A nanobody against a CBS domain-containing protein from Desulfobacterales

The starting design was a nanobody that lay across a patch of strands, loops and helix on a CBS domain-containing protein from Desulfobacterales, touching it with all three CDRs. Nothing was tested at the bench, so all structures and binding effects here are a model's predictions.

Target sequence: MTIYAKDVMSTDFETIHENAPIEDAIDRILNGKVRKTGHRNISLIALDDYGQLAGVISMYDVLYHLRPDFLNYNFGAEADAFMWTGQLKGLVAALKGQKVNQLMSQNVMGASIDDHIMVILDKMIKNKYRRLPILENKRPVGVIYISDVYHHIFTTLK

Starting nanobody: EVQLVESGGGLVQAGGSLGLSCSASGLTFSDDYMGWYRQAPGKQREFVARIYTSGSTEYADTVKGRFTISRDNAKNTVYLQMNSLKPEDTAVYYCSSRGLRGELYWGQGTLVTVSS

Here is the predicted structure of the unmutated complex.
């Protein structure tokens, strides 16, 4: 028995233009559609003008960039040493001034609908991906979540 | 069924103005963007303008300052006000929208001819 990406992928993913304002992405993730598994979509596939994969933007990506840069670059920087009073509104406003392509993960190349499930799994493990866009002719046709890989393998091969 | 219907095209003298509109049905526009593309004879279809749900706009460099895109969400309608028209603006103008899974929808187009 051979299991391909197309056998495991979900088609209930959502997309956003890579040049869209980040506040559109924030709203879409807040109001994300509940998937067939019962989990809310917490990410969007970013697309270029041709409908091709440009990146992935997730709740994590947005929240990562909400934090001031010094927390990422200064070893030993402690959030509790900073005076946060009154700062959050300004941080949110600065975040909303950006576009999807400035915050999204651009390293996700996706995988083919015809890739074997073990090729998919290895790619996800090595890159620490929790979700992977599945492509046909450079266009997203689905998304594989690591939990879906787990479920499919162990329910199919009991 | 998704339908996009453009109107407002026609013949106009260089330096003149023209307003296009596009009515949409079968889509929920609260989560989508709408836009305008154009295709001149013998050329590829090119981006003109886009308006996002937030109200943010994006323009091709060739039309900045001359064209204005706007949207009426209650009417599911997008507008393109074209000022200071040039002969190189002559093209078929297409309304476009994108579905939540990246499905790209086009209208049938409306011809704009700018004469010298």
């Amino acid at each position: 028995m051979t299991i391909y990406a197309k056998d495991v992928m979900s088609t209930d993913f959502e997309t956003i233009h890579e040049n869209a304002p980040i506040e559109d992405a924030i709203d879409r993730i807040l109001n994300g559609k509940v998937r067939k598994t019962g989990h809310r979509n917490i990410s969007l596939i970013a697309l270029d003008d041709y409908g091709q994969l440009a990146g992935v933007i997730s709740m994590y990506d947005v929240l990562y960039h909400l934090r001031p840069d010094f927390l990422n670059y200064n070893f030993g920087a402690e959030a509790d040493a900073f005076m946060w009073t009154g700062q959050l509104k300004g941080l949110v406003a600065a975040l909303k001034g950006q576009k999807v392509n400035q915050l999204m993960s651009q390293n996700v190349m996706g995988a083919s609908i015809d890739d074997h499930i073990m090729v998919i799994l290895d790619k996800m493990i090595k890159n620490k991906y929790r979700r992977l866009p599945i492509l046909e002719n450079k266009r997203p046709v689905g998304v594989i979540y690591i939990s879906d890989v787990y479920h499919h393998i162990f329910t199919t091969l009991k | 069924e998704v339908q996009l219907v453009e109107s407002g095209g026609g013949l106009v003298q260089a330096g003149g103005s023209l307003g296009l509109s596009c009515s949409a049905s079968g889509l929920t526009f609260s989560d989508d963007y709408m836009g305008w593309y154009r295709q001149a004879p013998g050329k590829q279809r090119e981006f003109v303008a886009r308006i996002y749900t937030s109200g943010s706009t994006e323009y091709a460099d060739t039309v900045k300052g001359r064209f204005t895109i706007s949207r009426d969400n209650a009417k599911n309608t997008v507008y393109l006000q074209m000022n200071s028209l040039k002969p190189e603006d002559t093209a078929v103008y297409y309304c476009s929208s994108r579905g939540l899974r990246g499905e790209l929808y086009w209208g049938q187009g409306t011809l704009v001819t700018v004469s010298s």

Numbering runs sequentially along each chain, without an antibody scheme. In CDR1, Asp31 and Tyr33 rested on target Arg28 and His17, respectively. In CDR2, Arg50 hydrogen-bonded to target His17 and formed a salt bridge with Asp49, while Tyr52 covered target Ala20 and Pro21. CDR3 ran alongside the target strand carrying Thr15, gripping it through backbone hydrogen bonds. Every mutation was in the nanobody, and each variant was built on and compared with the best design so far.

The first variant, p.Tyr33Asp with p.Thr53Phe, was predicted to be advantageous. Asp33 gave up most of the tyrosine's contact with target His17, but Phe53 lay against the helical target residues Asp24 and Arg28, where threonine had only grazed Asp24. Leu100 also reached target Arg28. A ring covering the arginine's long side chain may explain the gain, though the mutations were not separated. Both were kept.

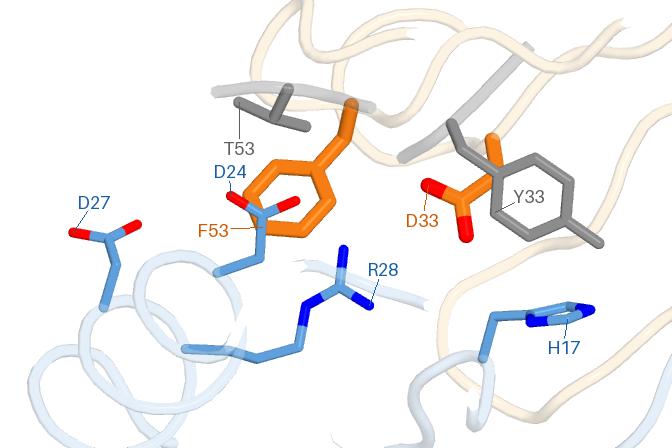
Mutations p.Thr53Phe and p.Tyr33Asp near target His17, Asp24 and Arg28, with old side chains gray, new ones orange and target residues blue. These views use one predicted model apiece and draw its polar contacts as dashes; only those that persist from model to model count as bonds in the text.

Combining p.Arg50Tyr, p.Tyr52Phe, p.Arg98Glu and p.Leu100Ile was predicted to be severely damaging. No reliable placement was found. The variant removed the salt bridge to target Asp49 and put an acid where Arg98 had bonded to the backbone of target Asp48 and Asp49, plausibly a poor match for that acidic loop.

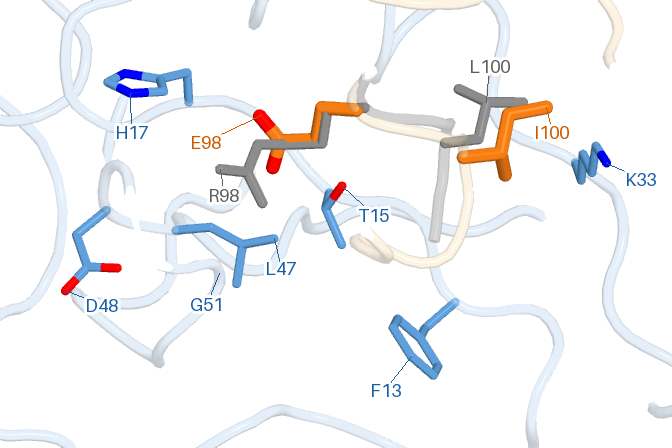
Mutations p.Leu100Ile and p.Arg98Glu, overlaid on the earlier pose, near target Thr15, Leu47 and Asp48.

With p.Thr28Asp and p.Arg98Met, the modelled interaction got stronger. Position 28 made no lasting contact either way. Met98 traded the arginine's hydrogen bonds for packing on target Leu47, and the nanobody's Leu104 settled against target Tyr50. A flexible, nonpolar side chain may suit this hydrophobic spot, and both mutations were carried forward.

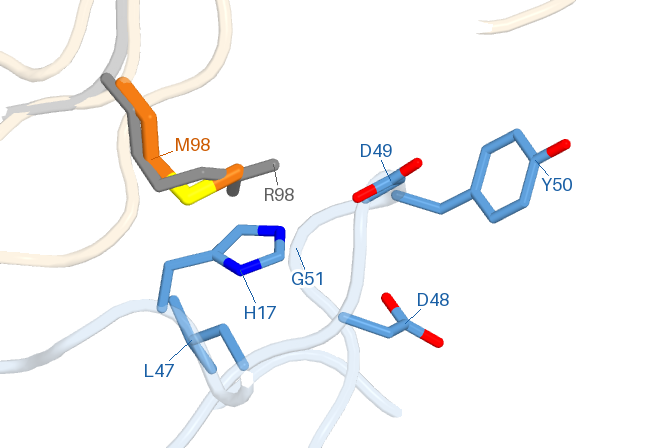
Mutation p.Arg98Met beside target Leu47, Asp48, Asp49 and Tyr50.

The predicted effect of p.Asp28Thr, p.Phe53Thr, p.Glu58Asp and p.Leu100Gly was negative. Asp58 gained a salt bridge to target Lys99, and Gly100 kept the backbone bonds to target Thr15. However, the packing from positions 53 and 100 onto target Arg28 largely vanished, as did Asp31's backbone bond to it. Uncovering that arginine probably outweighed the new ion pair.

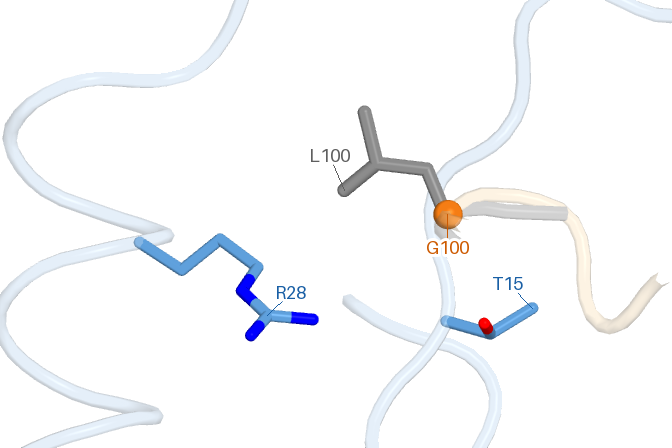
Mutation p.Leu100Gly with target Thr15 and Arg28.

A variant carrying p.Asp33Ser, p.Arg50Gly, p.Tyr52Asp and p.Glu58Asp was predicted to destabilize the complex greatly. Its position was uncertain. Glycine could not replace Arg50's bonds to target His17 and Asp49, and aspartate offered little to the target's Ala20 and Pro21, where the tyrosine ring had lain.

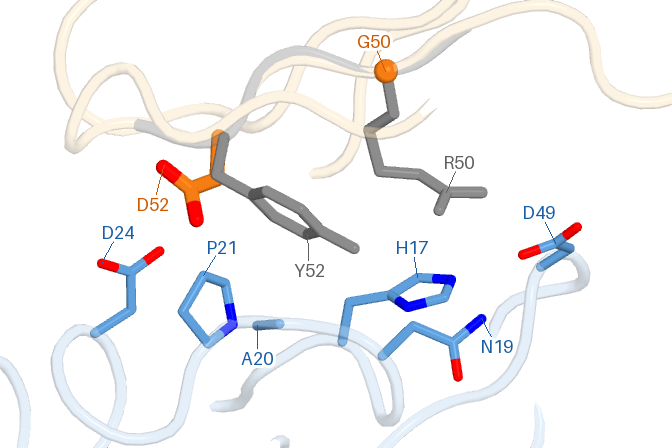
Mutations p.Tyr52Asp and p.Arg50Gly, superimposed on the earlier pose, near target His17, Pro21 and Asp49.

Pairing p.Leu100Pro with p.Gly102Asn made the modelled interaction much weaker. Pro100 preserved the backbone bonds to target Thr15, and Asn102 reached target Leu47, Gly51, Arg139 and Pro140. Against that, position 100 left target Arg28, Arg101 left target Phe13, and position 102 lost its bond to target Thr15. These shifts do not readily explain so large a drop.

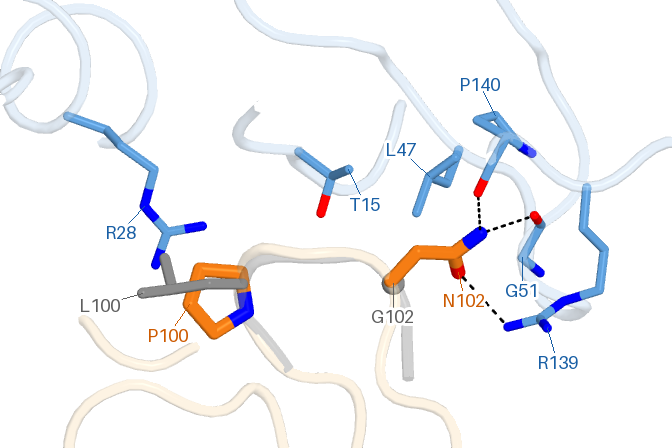
Mutations p.Gly102Asn and p.Leu100Pro among target Thr15, Arg28, Leu47 and Arg139.

For p.Arg50Pro with p.Arg101Leu, the predicted effect was strongly negative. No convincing complex emerged. Arg101 had rested on target Phe13, near the like charge of target Lys33, so leucine looked chemically reasonable there. Proline at 50, however, removed the salt bridge and may have distorted its own strand.

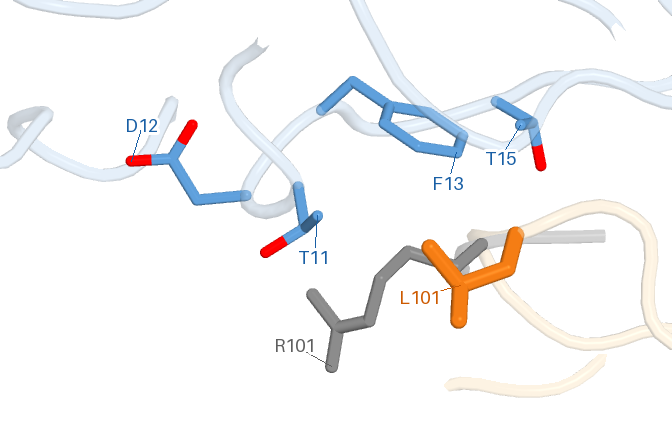
Mutation p.Arg101Leu, placed on the earlier pose, near target Asp12, Phe13 and Thr15.

Together, p.Tyr52Gly, p.Phe53Trp, p.Ser54Leu and p.Leu100Ile were predicted to be highly damaging. The binding mode became unclear. CDR2 lost both the tyrosine ring and the serine hydroxyl that had bonded to target Asp24, so little could be learned about tryptophan or isoleucine individually.

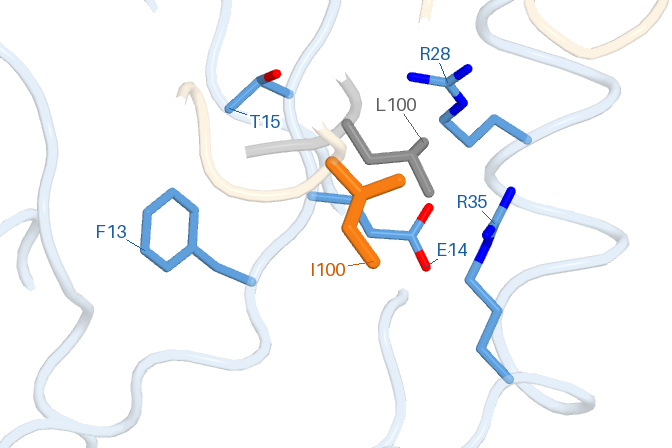
Mutation p.Leu100Ile with target Phe13, Thr15 and Arg28.

The mutations p.Asp31Glu and p.Gly102Asn were predicted to destabilize the complex. Glu31 kept the backbone bond to target Arg28. Asn102 packed against target Phe13, Leu47 and Gly51 and bonded to Arg139 and Pro140, but the glycine's bond to target Thr15 was again missing. A richer set of contacts did not ensure a better prediction.

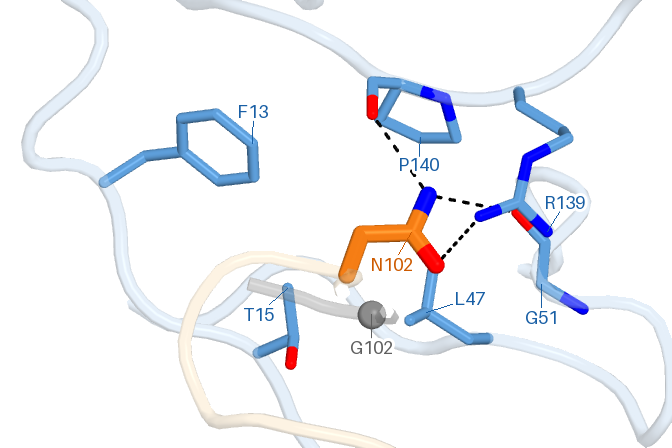
Mutation p.Gly102Asn amid target Phe13, Thr15, Leu47, Arg139 and Pro140.

The modelled interaction weakened sharply with p.Asp33Ser, p.Tyr52His, p.Arg101Lys and p.Leu104Pro. The nanobody could not be placed with confidence. Histidine is smaller than tyrosine and may have failed to span target His17 through Pro21, while proline replaced the leucine that had leaned on target Tyr50.

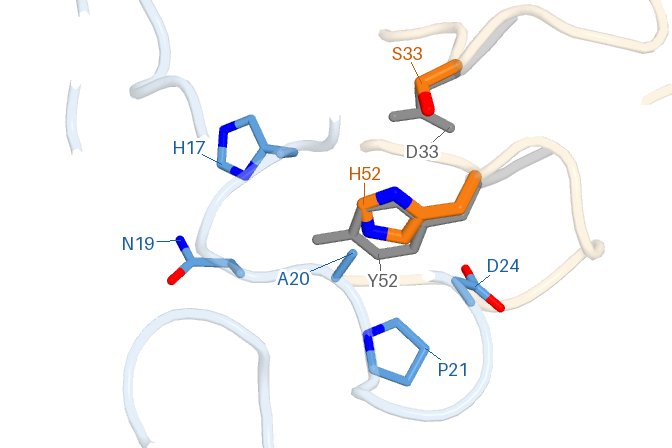
Mutations p.Tyr52His and p.Asp33Ser near target His17, Asn19, Ala20 and Pro21.

Introducing p.Arg50Leu and p.Gly102Asp had a large negative predicted effect. There was no dependable pose. Leucine could not pair with target Asp49, and although an aspartate at 102 might have complemented target Arg139, it would also have brought charge close to target Leu47.

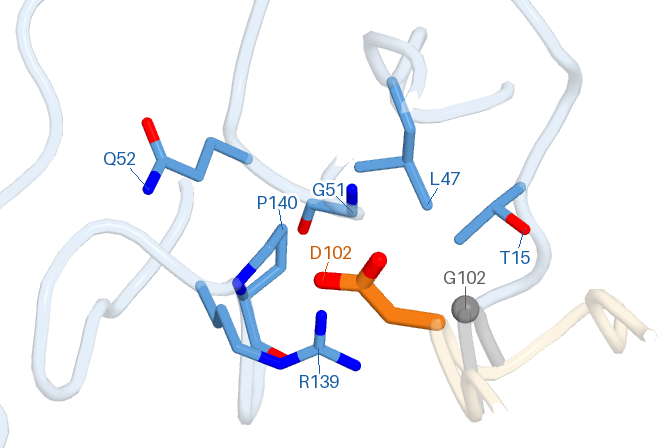
Mutation p.Gly102Asp, mapped onto the earlier pose, near target Thr15, Leu47 and Arg139.

The pair p.Tyr52Gln and p.Gly99Asp was predicted to destabilize the complex severely. The placement was again unresolved. Glutamine lacked the flat ring that had covered target Pro21, and a side chain at 99 may have crowded the spot where glycine's backbone bonded to target Thr15.

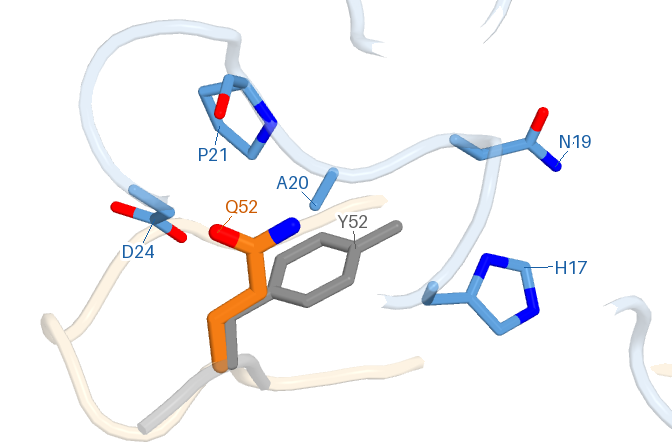
Mutation p.Tyr52Gln, overlaid on the earlier pose, beside target His17, Asn19 and Pro21.

With p.Asp32Tyr, p.Phe53Thr, p.Met98Arg and p.Leu100Ser, the modelled interaction became far weaker. No trustworthy arrangement resulted. Position 32 had made no steady contact, whereas the other mutations withdrew nonpolar packing from target Arg28 and Leu47, a likelier source of the loss.

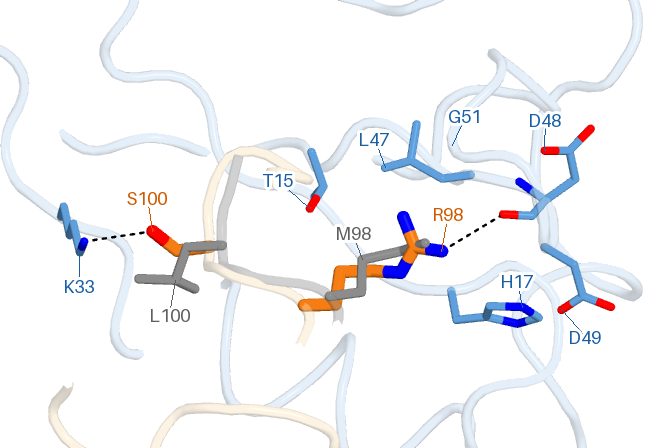
Mutations p.Leu100Ser and p.Met98Arg near target Thr15, Leu47 and Asp49.

The combination of p.Phe53Thr and p.Leu100Tyr was predicted to be very damaging. Tyr100 kept the backbone bonds to target Thr15 but packed on target Glu14 instead of Arg28, which Thr53 only brushed. Asp31 lost its bond to that arginine, and Asp33 gained a salt bridge with it. Here too, an ion pair apparently could not make up for lost packing.

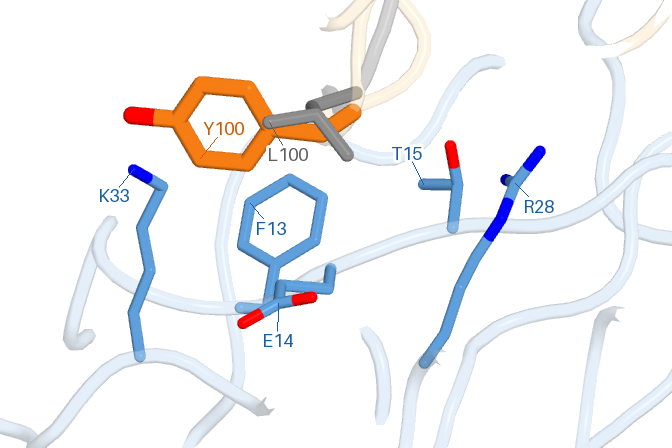
Mutation p.Leu100Tyr with target Glu14, Thr15 and Arg28.

The set p.Asp31Glu, p.Asp32Tyr, p.Leu100Pro and p.Gly102Asn was predicted to stabilize the complex. This time Pro100 stayed against target Arg28, and Asn102 retained the backbone bond to target Thr15 while engaging Phe13, Leu47, Arg139 and Pro140. Met98 gained target His17, although Ser56 left target Pro21 and Arg101 left target Phe13. Glu31 kept its backbone bond, and Tyr32 made no steady contact. Three of these mutations had fared poorly in pairs, so the benefit seemed to depend on context, perhaps through loop shape. All four were kept.

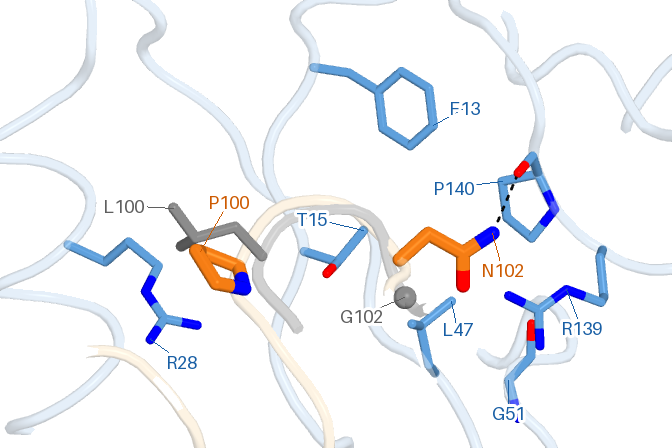
Mutations p.Gly102Asn and p.Leu100Pro near target Phe13, Thr15, Arg28 and Arg139.

For p.Asp33Ser, p.Tyr52Ser, p.Asn102His and p.Leu104His, the predicted effect was heavily negative. The pose could not be established. Serine removed the ring at 52, while the histidines may have disturbed Asn102's hydrogen bonds and Leu104's packing on target Tyr50.

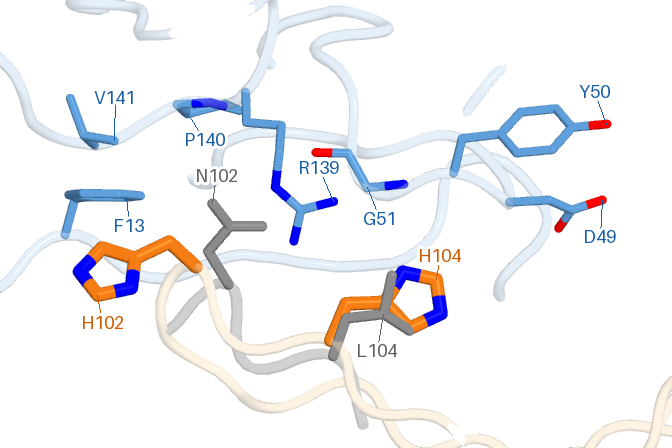
Mutations p.Asn102His and p.Leu104His near target Tyr50, Arg139 and Pro140.

Making p.Arg50Leu with p.Arg101His left the modelled interaction much weaker. The nanobody found no well-defined position. Histidine should have eased repulsion from target Lys33, but any relief was probably overwhelmed by losing Arg50's bonds to target His17 and Asp49.

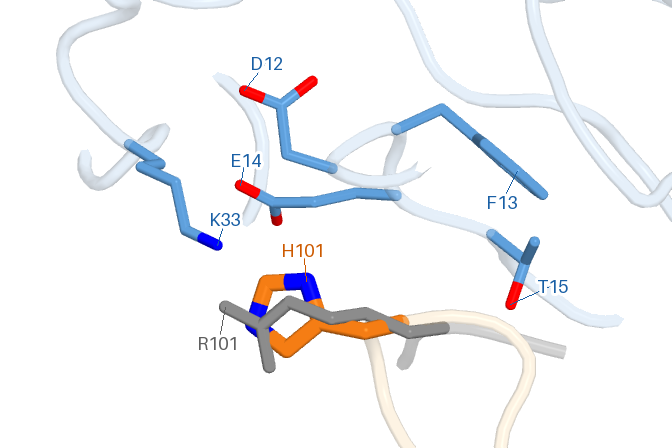
Mutation p.Arg101His near target Phe13, Glu14 and Lys33.

The best design overall carried p.Thr28Asp, p.Asp31Glu, p.Asp32Tyr, p.Tyr33Asp, p.Thr53Phe, p.Arg98Met, p.Leu100Pro and p.Gly102Asn. Its predicted interaction was far better than the starting design's, with moderate confidence in the interface, where framework Tyr37 also bonded to target Asp49.

Final nanobody: EVQLVESGGGLVQAGGSLGLSCSASGLDFSEYDMGWYRQAPGKQREFVARIYFSGSTEYADTVKGRFTISRDNAKNTVYLQMNSLKPEDTAVYYCSSMGPRNELYWGQGTLVTVSS

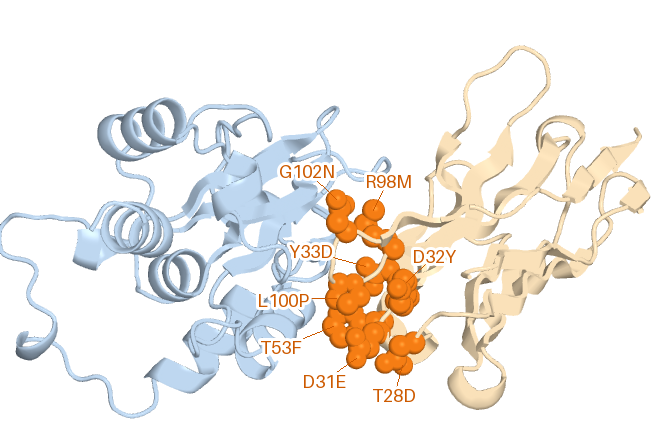
The whole final complex, with the target pale blue, the nanobody pale orange and side chains that differ from the start as orange spheres.

For this target, the predictions favor an arginine at nanobody position 50, bridging target His17 and Asp49, and a tyrosine at 52, covering target His17 through Pro21. Every variant that replaced either lost a reliable pose, though always alongside other mutations. They also favor phenylalanine at 53 against target Asp24 and Arg28, a small hydrogen-bonding residue at 54, and nonpolar side chains at 98 and 104 for target Leu47 and Tyr50. CDR3 does best with its backbone bonded to target Thr15 and with leucine or proline at 100 touching target Arg28. Proline there and asparagine at 102 were favored only together with Glu31 and Tyr32. The changes to avoid are stripping Arg50 or Tyr52, uncovering target Arg28, and gaining polar contacts at the expense of that packing or the bonds to target Thr15.